# Designing a minibinder against a DUF2634 protein

A tryptophan on a β-strand, offering a broad ring for packing, is the landmark of this site. The target is a DUF2634 domain-containing protein from Ruminiclostridium, possibly just one domain of it, and the binder is a helical miniprotein of 93 residues.

Target sequence: MEIEDFVLDDHYYETEAEGVLVKIHKDSMNQNTVAYANKILDLYFYKKPEIIEYILNYCVLDFYEGNYNRDEILERLKEADIEIVNDRWGCLSWKKHDLDEHIIQVEFNDEMQLSYVSIES

Starting binder: GSSLFRPDNPAGPEALQILKEGMLLVYKAEKAGASKRELFEIMLEHNVRAMAAVKELGTPEDVEDLIVFFKFKYFDKPEELKEVLERVLAVVQ

This is the structural model for those sequences.
């Protein structure tokens, strides 16, 4: 992704890359956050099974207990959106999954070090 | 934020565990039909406890990192962010 690929939409500069929506907070948009977004996009695809295992074990299996088992969650989860806060921080957001109306988020820093999972209404 | 949430910083894991407990309690309350205000208050109390843990176990830089974390988490919820910041800043005085 190049800086000129991003289009401002409200609070975020947005583009689609490799089927993933990538958002950068407008106040931190520069060449460094675009470079970080590119690194995170590569790490997302490279580490995706590990990332999904992390969110399942953190809270997602427990949250959907009685409604969906592991295989059903994996089938329904789909792609995350990538949100870049600055050149060191961001989150992955599963919003358009086939589970329910909740948003599943995992926060990361540095080279996709996962730190916190939340399920938002 | 990177220094607070490193695995070798004792303040980070403690604060994150408190935040996780709050999120799981919010989930149970949501299923039990609690109001949006009740859900926010549960999470708010855990946000305050997480800040208290960071104040006790961490550095002033760790406190600032947690403030940045809350600003990010509540970015699109300005009324909630204001209340969160008022409560957590009161803890660090």
């Amino acid at each position: 992704m190049e800086i000129e690929d991003f289009v401002l939409d409200d609070h975020y500069y947005e583009t689609e890359a490799e089927g993933v929506l990538v958002k950068i907070h407008k106040d931190s948009m520069n060449q460094n956050t675009v470079a970080y977004a590119n690194k995170i996009l590569d790490l997302y695809f490279y580490k995706k099974p590990e990332i999904i295992e992390y969110i399942l074990n953190y809270c997602v299996l427990d949250f959907y207990e009685g409604n969906y088992n592991r295989d059903e969650i994996l089938e329904r989860l789909k792609e995350a959106d990538i949100e870049i806060v600055n050149d060191r921080w961001g989150c992955l957001s599963w919003k358009k999954h086939d589970l329910d109306e909740h948003i599943i988020q995992v926060e990361f820093n540095d080279e996709m070090q996962l730190s916190y999972v939340s399920i938002e209404s | 934020g990177s220094s607070l949430f490193r695995p070798d910083n004792p303040a980070g894991p403690e604060a994150l565990q408190i935040l996780k407990e709050g999120m799981l309690l919010v989930y149970k309350a949501e299923k039990a039909g609690a109001s949006k205000r009740e859900l926010f208050e549960i999470m708010l109390e855990h946000n305050v406890r997480a800040m208290a843990a960071v104040k006790e176990l961490g550095t002033p830089e760790d406190v600032e990192d947690l403030i940045v974390f809350f600003k990010f988490k509540y970015f699109d919820k300005p009324e909630e962010l204001k209340e969160v910041l008022e409560r957590v800043l009161a803890v660090v005085q």

All structures here are computed, and every change in binding is a model's estimate rather than a measurement. Each variant is built on, and compared with, the best design so far, called the working design.

## The strand face and its borders

Binder helix 3 lies against the target's Trp89 and Glu107, while helix 1 runs past the target's Tyr116, Tyr58 and Phe63.

Together, p.Phe72Ile and p.Lys73Arg are predicted to weaken binding. In helix 3, Phe72 spreads over the target's His25, Glu83, Val85, Trp89, Cys91 and Glu107; the smaller isoleucine keeps only Val85 and Trp89. Lys73 forms salt bridges with the target's Glu107 and Glu120 and a hydrogen bond to Ser118. Arginine, despite its matching charge, packs against Tyr116 instead. Either loss could matter.

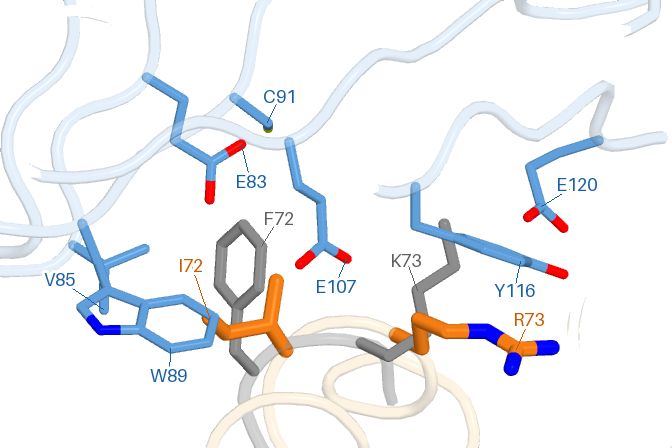
Changes p.Phe72Ile and p.Lys73Arg near target Val85, Trp89, Glu107, Tyr116 and Glu120, with old side chains gray, new ones orange and target residues blue. Dashes in these pictures mark polar contacts in a single prediction; the description keeps to bonds found in a majority of the models.

The predicted effect of p.Leu16Val is unfavorable. Leu16, in helix 1, rests on the target's Ser115 and Tyr116, whereas valine only grazes Ser115. The shorter side chain probably cannot reach the tyrosine ring.

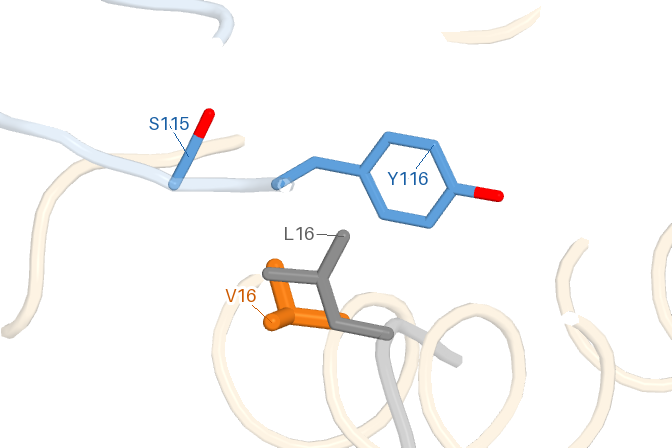
Change p.Leu16Val beside target Ser115 and Tyr116.

The variant with p.Gly1Ile, p.Ser2Glu and p.Phe69Gln has much lower predicted affinity than the working design. Gly1 and Ser2, in the binder's N-terminal loop, only brush the target near Arg88, while Phe69 in helix 3 packs against Trp89, Glu107 and Tyr116. Replacing that ring with a polar amide is the likeliest culprit, but the variant cannot be placed reliably on the target, and the changes are not separated.

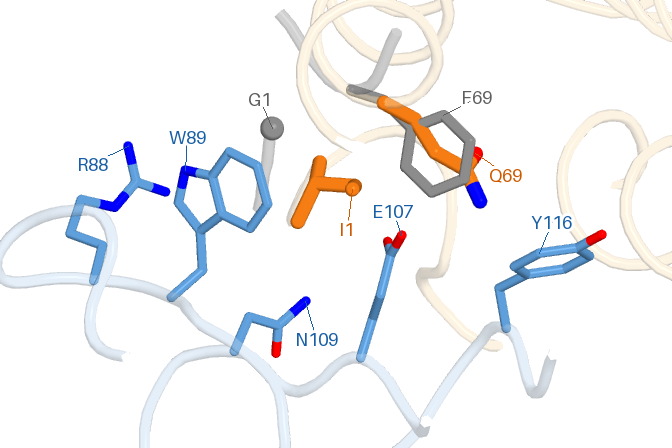
Changes p.Phe69Gln and p.Gly1Ile with target Arg88, Trp89, Glu107 and Tyr116.

For p.Phe75Arg with p.Lys82Glu, the prediction reads as a probable gain in affinity. Phe75, in the loop after helix 3, lies against the target's His11 and Tyr12; arginine exchanges this packing for a salt bridge to Glu83. Position 82, in helix 4, has no lasting target contact either way. The new charge pair may help, although binder Phe69 leaves Trp89 and Lys73 loses its bonds to Glu107 and Ser118. Both changes enter the working design.

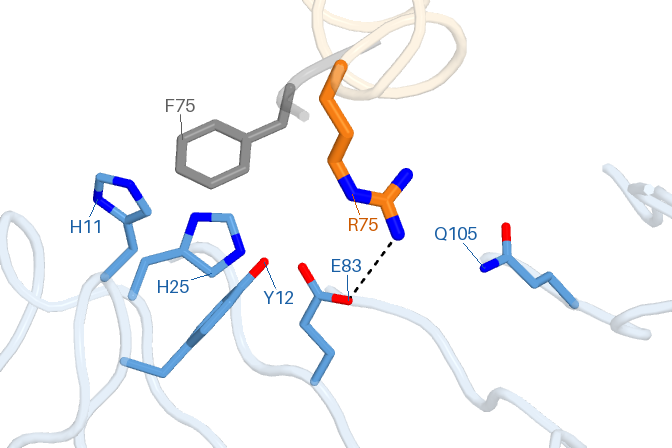
Change p.Phe75Arg near target His11, Tyr12 and Glu83.

## The N-terminal loop and helix 1

With p.Phe5Leu, p.Leu16Phe and p.Lys20Gln, the binder is likely poorer than the working design, by prediction. Loop residue 5 shifts from the target's Ser115 to Trp89 and Asn109. In helix 1, Phe16 covers Ser115 as well as Tyr116, and Gln20 retains the packing on Tyr58 while hydrogen bonding to the Val117 backbone. These look like gains, but the salt bridge from binder Arg6 to target Asp110 disappears, as does the hydrogen bond from binder Lys31 to the Asp62 backbone. The cost cannot be assigned to one change.

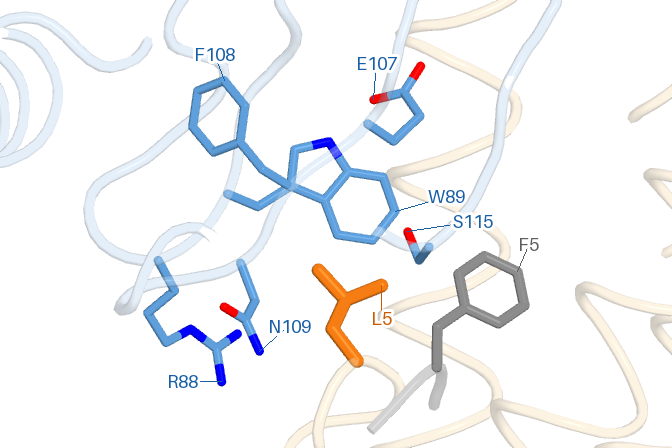
Change p.Phe5Leu among target Trp89, Asn109 and Ser115.

Introducing p.Phe5His and p.Arg6His weakens modelled binding. His5 still packs on the target's Ser115, reaches Trp89 and Glu107, and hydrogen bonds to Glu107 and Ser115. His6 replaces the Asp110 salt bridge with hydrogen bonds to Asn109 and Asp110. Elsewhere, binder Lys77 loses its salt bridge to Glu120. Polar groups must shed water to bind, so extra hydrogen bonds may bring little net benefit.

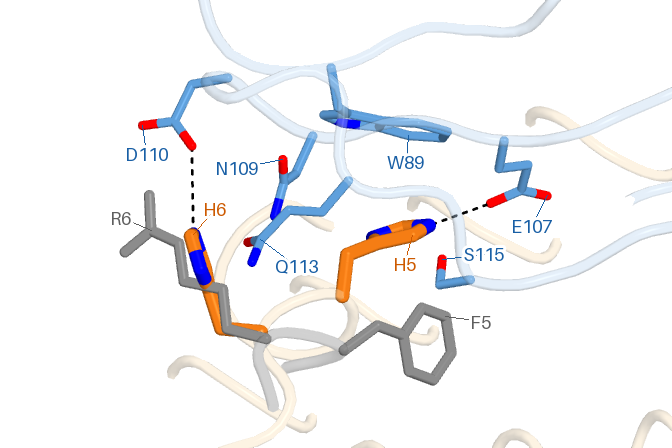
Changes p.Phe5His and p.Arg6His with target Trp89, Glu107, Asn109, Asp110 and Ser115.

The computed effect of p.Lys20Met, p.Lys31Glu and p.Val68Ile is strongly unfavorable. In the working design, Lys20 lies on the target's Tyr58, Val68 in helix 3 touches Trp89, and Lys31 in helix 1 hydrogen bonds to the backbone of Asp62, Phe63 and Glu65. Glutamate cannot donate those bonds and may be repelled by this acidic stretch. With no dependable model of the complex, that remains an inference.

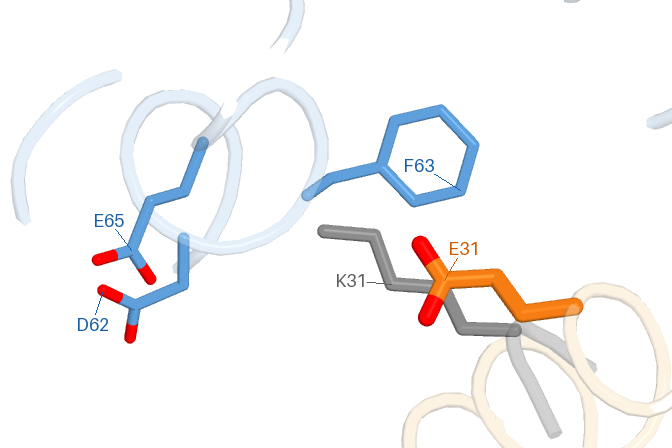
Change p.Lys31Glu beside target Asp62, Phe63 and Glu65.

The variant carrying p.Phe5Leu, p.Glu30Arg and p.Val68Leu falls far below the working design in predicted affinity. Leu5 stays on the target's Ser115. In helix 1, Arg30 keeps the hydrogen bond to His102 and adds a salt bridge to Glu101 and a hydrogen bond to Ser121. Leu68, however, no longer holds Trp89, and binder Pro7 leaves Gln113. Polar gains at the edge may not repay lost packing.

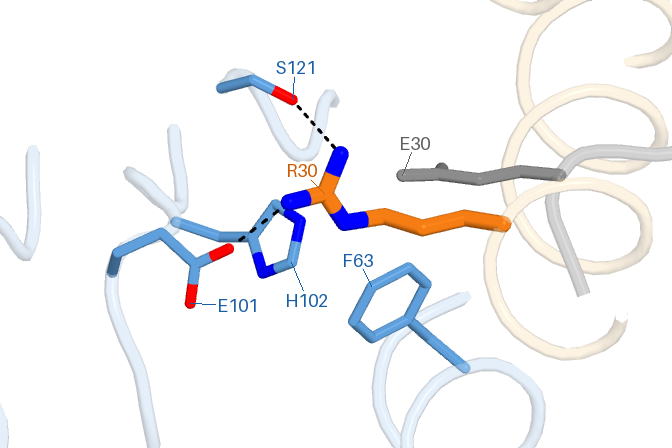
Change p.Glu30Arg near target Glu101, His102 and Ser121.

The prediction for p.Glu30Asn with p.Phe72Leu points to a probable large loss in affinity. Asn30, shorter than glutamate, loses the target's His102. Leu72 retains Val85, Cys91 and Glu107 but gives up His25, Glu83 and Trp89. As with isoleucine, an aliphatic side chain covers less than the ring, though neither replacement is tested alone.

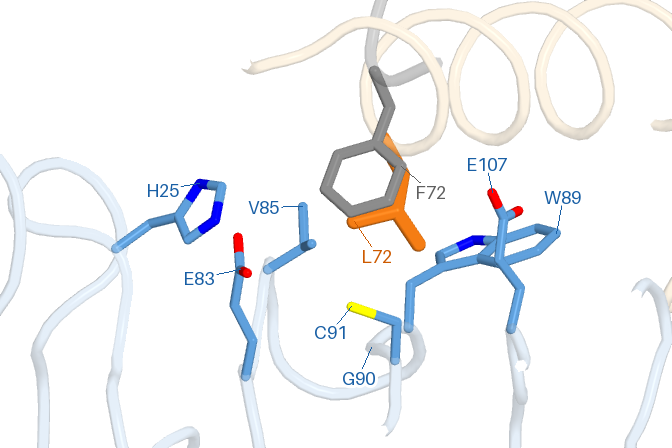
Change p.Phe72Leu among target His25, Glu83, Val85, Trp89, Cys91 and Glu107.

On its own, p.Tyr27Trp is expected to make a poorer binder. Both rings pack from helix 1 against the target's Phe63, so the larger one finds no new partner. Meanwhile, binder Lys73 and Lys77 lose their salt bridges to Glu120, and Arg75 comes close to the like-charged target Lys95. A shift in how the binder sits may explain the loss.

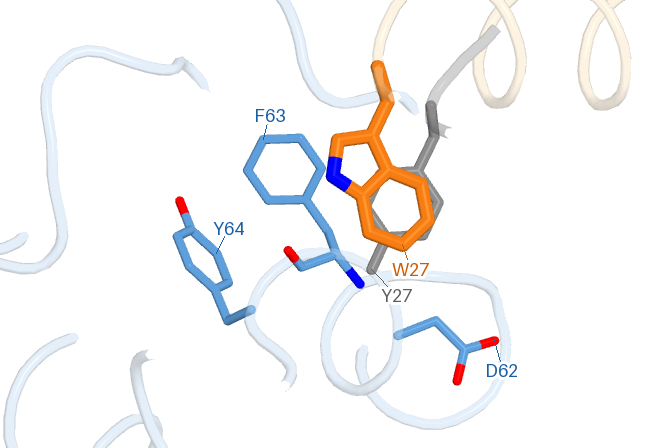
Change p.Tyr27Trp beside target Asp62, Phe63 and Tyr64.

Combining p.Arg6Glu and p.Glu30Asp greatly weakens predicted binding. Glu6 pairs with the target's Arg88, but puts a negative charge near Asp110, the former partner of Arg6. Asp30 keeps the hydrogen bond to His102 and touches Phe63. Repulsion at position 6 is a plausible cause, and binder Pro7 and Leu16 also lose their packing on Gln113 and Tyr116.

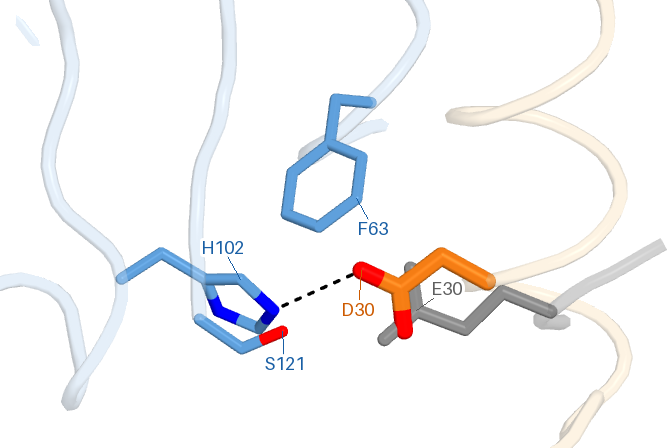
Change p.Glu30Asp with target Phe63, His102 and Ser121.

## Around Tyr116 and the flanking loops

For p.Leu16Ile, the modelled effect is strongly unfavorable. Isoleucine leaves the target's Tyr116 and only skims Tyr58 and Ser115. It is as large as leucine, so shape is probably responsible: like valine, it branches next to the backbone, which restricts its reach and suits a helix less well.

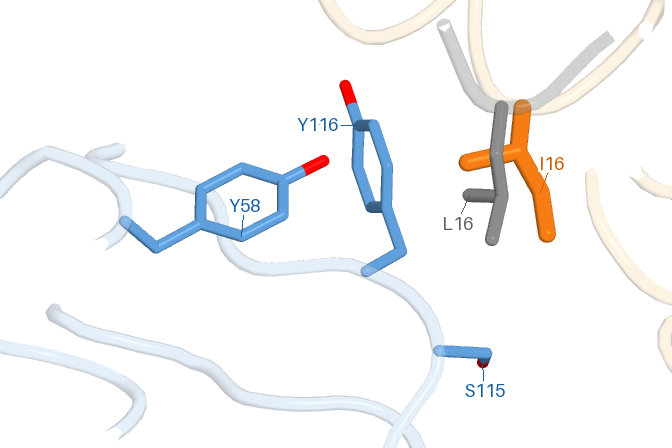
Change p.Leu16Ile near target Tyr58, Ser115 and Tyr116.

The p.Leu16Arg variant has lower computed affinity than the working design. Arginine also abandons the target's Tyr116, making only glancing contact with Tyr58. Length alone is apparently insufficient; the position seems to need a nonpolar group resting on the tyrosine.

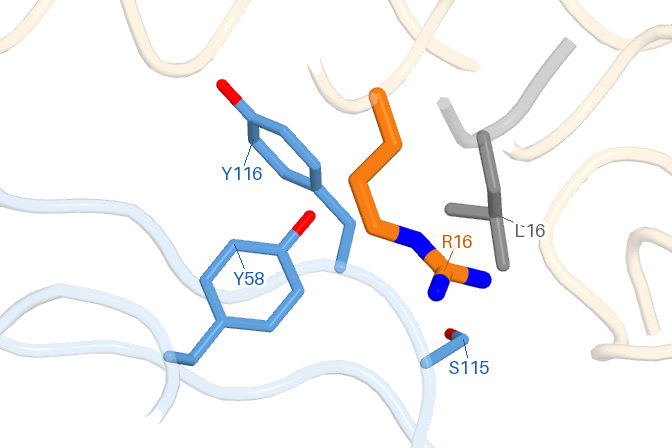
Change p.Leu16Arg near target Tyr58, Ser115 and Tyr116.

With p.Phe69Tyr and p.Arg75Lys, a large drop in affinity is the likely reading of the prediction. Tyr69 packs on the target's Glu107 and Tyr116 just as phenylalanine does. Lys75 loses the Glu83 salt bridge without gaining firm packing on Tyr12, and binder Lys73 releases Glu120. The poorly engaged lysine could be responsible, as could a hydroxyl buried at position 69.

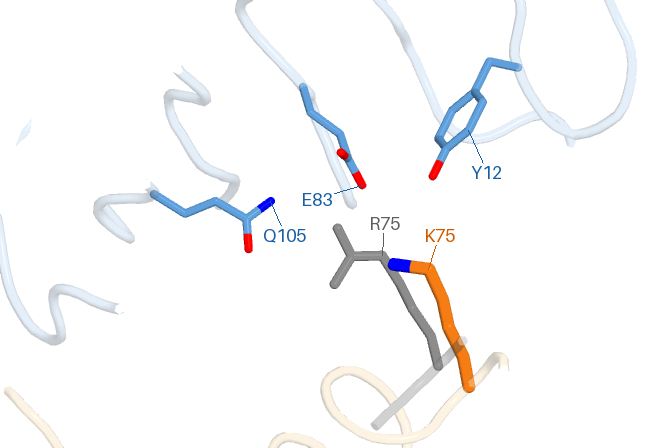
Change p.Arg75Lys with target Tyr12, Glu83 and Gln105.

The combination of p.Arg6Tyr, p.Leu16Phe and p.Tyr27Trp is predicted to give a much better binder. Tyr6 exchanges the salt bridge for a hydrogen bond to the target's Asp110 and packs on Asn109. Phe16 covers Ser115 and Tyr116, and Trp27 now reaches Cys59 and Ile119 as well as Phe63. Binder Phe5 settles onto Trp89 and Glu107, its backbone bonding to Asn109, while binder Glu30 and Lys31 give up hydrogen bonds.

Trp27 alone is predicted to hurt, and Phe16 appears in an earlier unfavorable variant, so the benefit probably depends on context, with the rings perhaps settling the binder together. All three changes are carried forward.

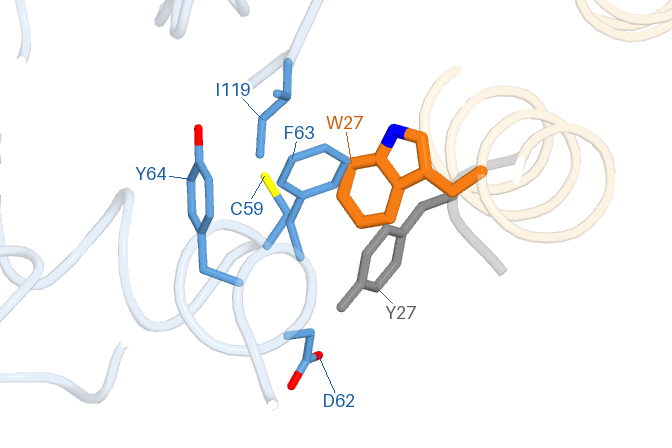
Change p.Tyr27Trp among target Cys59, Phe63 and Ile119.

## From Trp89 to Tyr12

Making p.Asp65Tyr sharply weakens computed binding. Asp65, in helix 3, forms a salt bridge with the target's Arg88. Tyrosine instead packs on Trp89 and hydrogen bonds to Asn109, while binder Phe5 loses its backbone bond to Asn109 and Lys73 loses Gln105 and Glu107. The ring seems both to remove a useful charge pair and to disturb its neighbors.

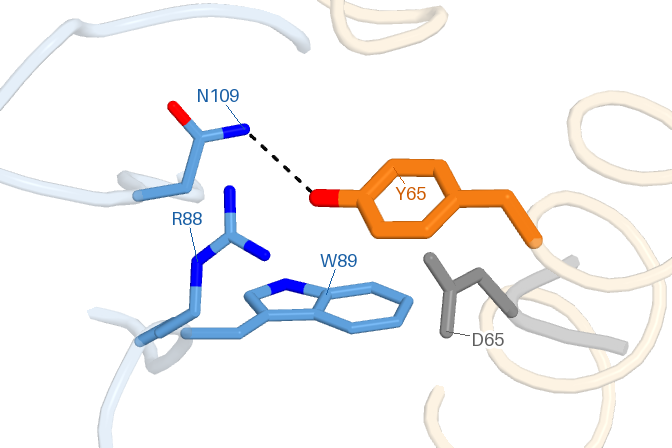
Change p.Asp65Tyr with target Arg88, Trp89 and Asn109.

The expected effect of p.Phe5Tyr is unfavorable. Tyrosine keeps the target's Trp89 and the backbone bond to Asn109, but no longer packs on Glu107. Binder Phe69 also leaves Trp89, and Lys73 again loses Gln105 and Glu107. The added hydroxyl may fit poorly in this closely packed region.

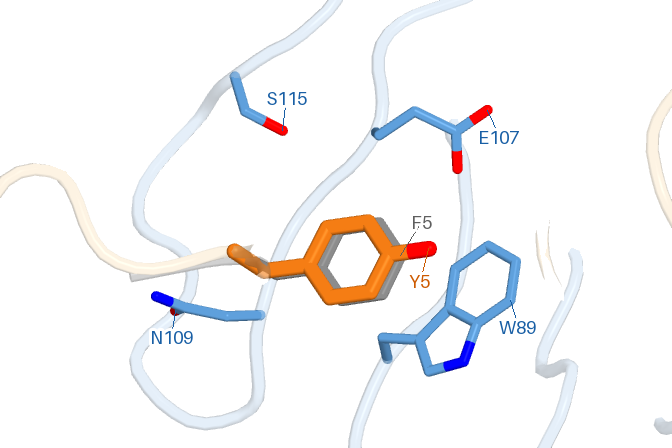
Change p.Phe5Tyr near target Trp89, Glu107 and Asn109.

The p.Arg75Leu variant has higher predicted affinity than the working design. Arginine bonds to the target's Tyr12 and Glu83; leucine packs against His11 and Tyr12 and lets binder Phe72 reach Tyr12 too. The salt bridge is thus dispensable in the model. The starting phenylalanine touches the same residues as leucine, so any advantage over it may lie in size or in the altered surroundings. The change is kept.

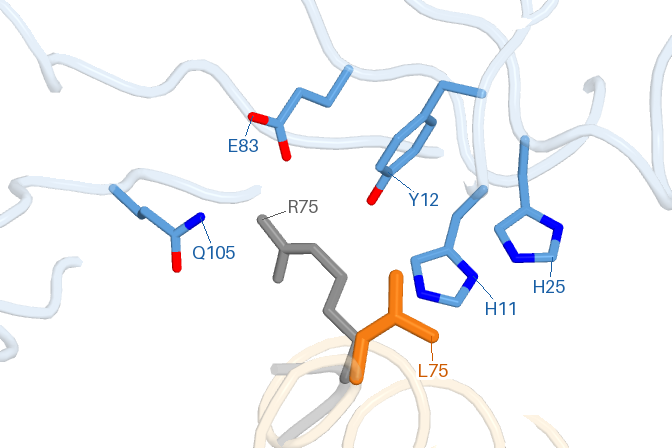
Change p.Arg75Leu with target His11, Tyr12 and Glu83.

## The whole interface

This last variant is the best design overall, with a confidently modelled interface and predicted binding far stronger than at the start. It carries p.Arg6Tyr, p.Leu16Phe, p.Tyr27Trp, p.Phe75Leu and p.Lys82Glu.

Final binder: GSSLFYPDNPAGPEAFQILKEGMLLVWKAEKAGASKRELFEIMLEHNVRAMAAVKELGTPEDVEDLIVFFKFKYLDKPEELEEVLERVLAVVQ

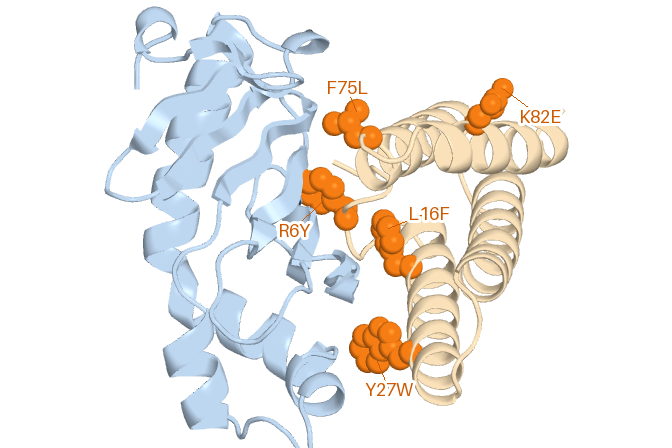
The final complex, with the target pale blue, the binder pale orange and side chains that differ from the start as orange spheres.

The predictions favor nonpolar cover over the target's aromatic residues. Binder Phe5, Val68 and Phe69 gather around Trp89, while Phe72 and a compact Leu75 meet Tyr12. Along helix 1, Phe16 and Leu19 rest on Tyr116, Lys20 on Tyr58, Met23 on Cys59, and Trp27 on Cys59, Phe63 and Ile119. Tyr6, Phe16 and Trp27 are favored as a set.

The charge pairs to preserve are binder Asp65 with target Arg88, and binder Lys73 with target Glu107 and Glu120. The predictions argue against branching next to the backbone or arginine at position 16, tyrosine at 65, and even an added hydroxyl at 5. On less direct evidence, from combined changes, they also discourage acidic side chains at 6 or 31 and removing the rings at 69 or 72.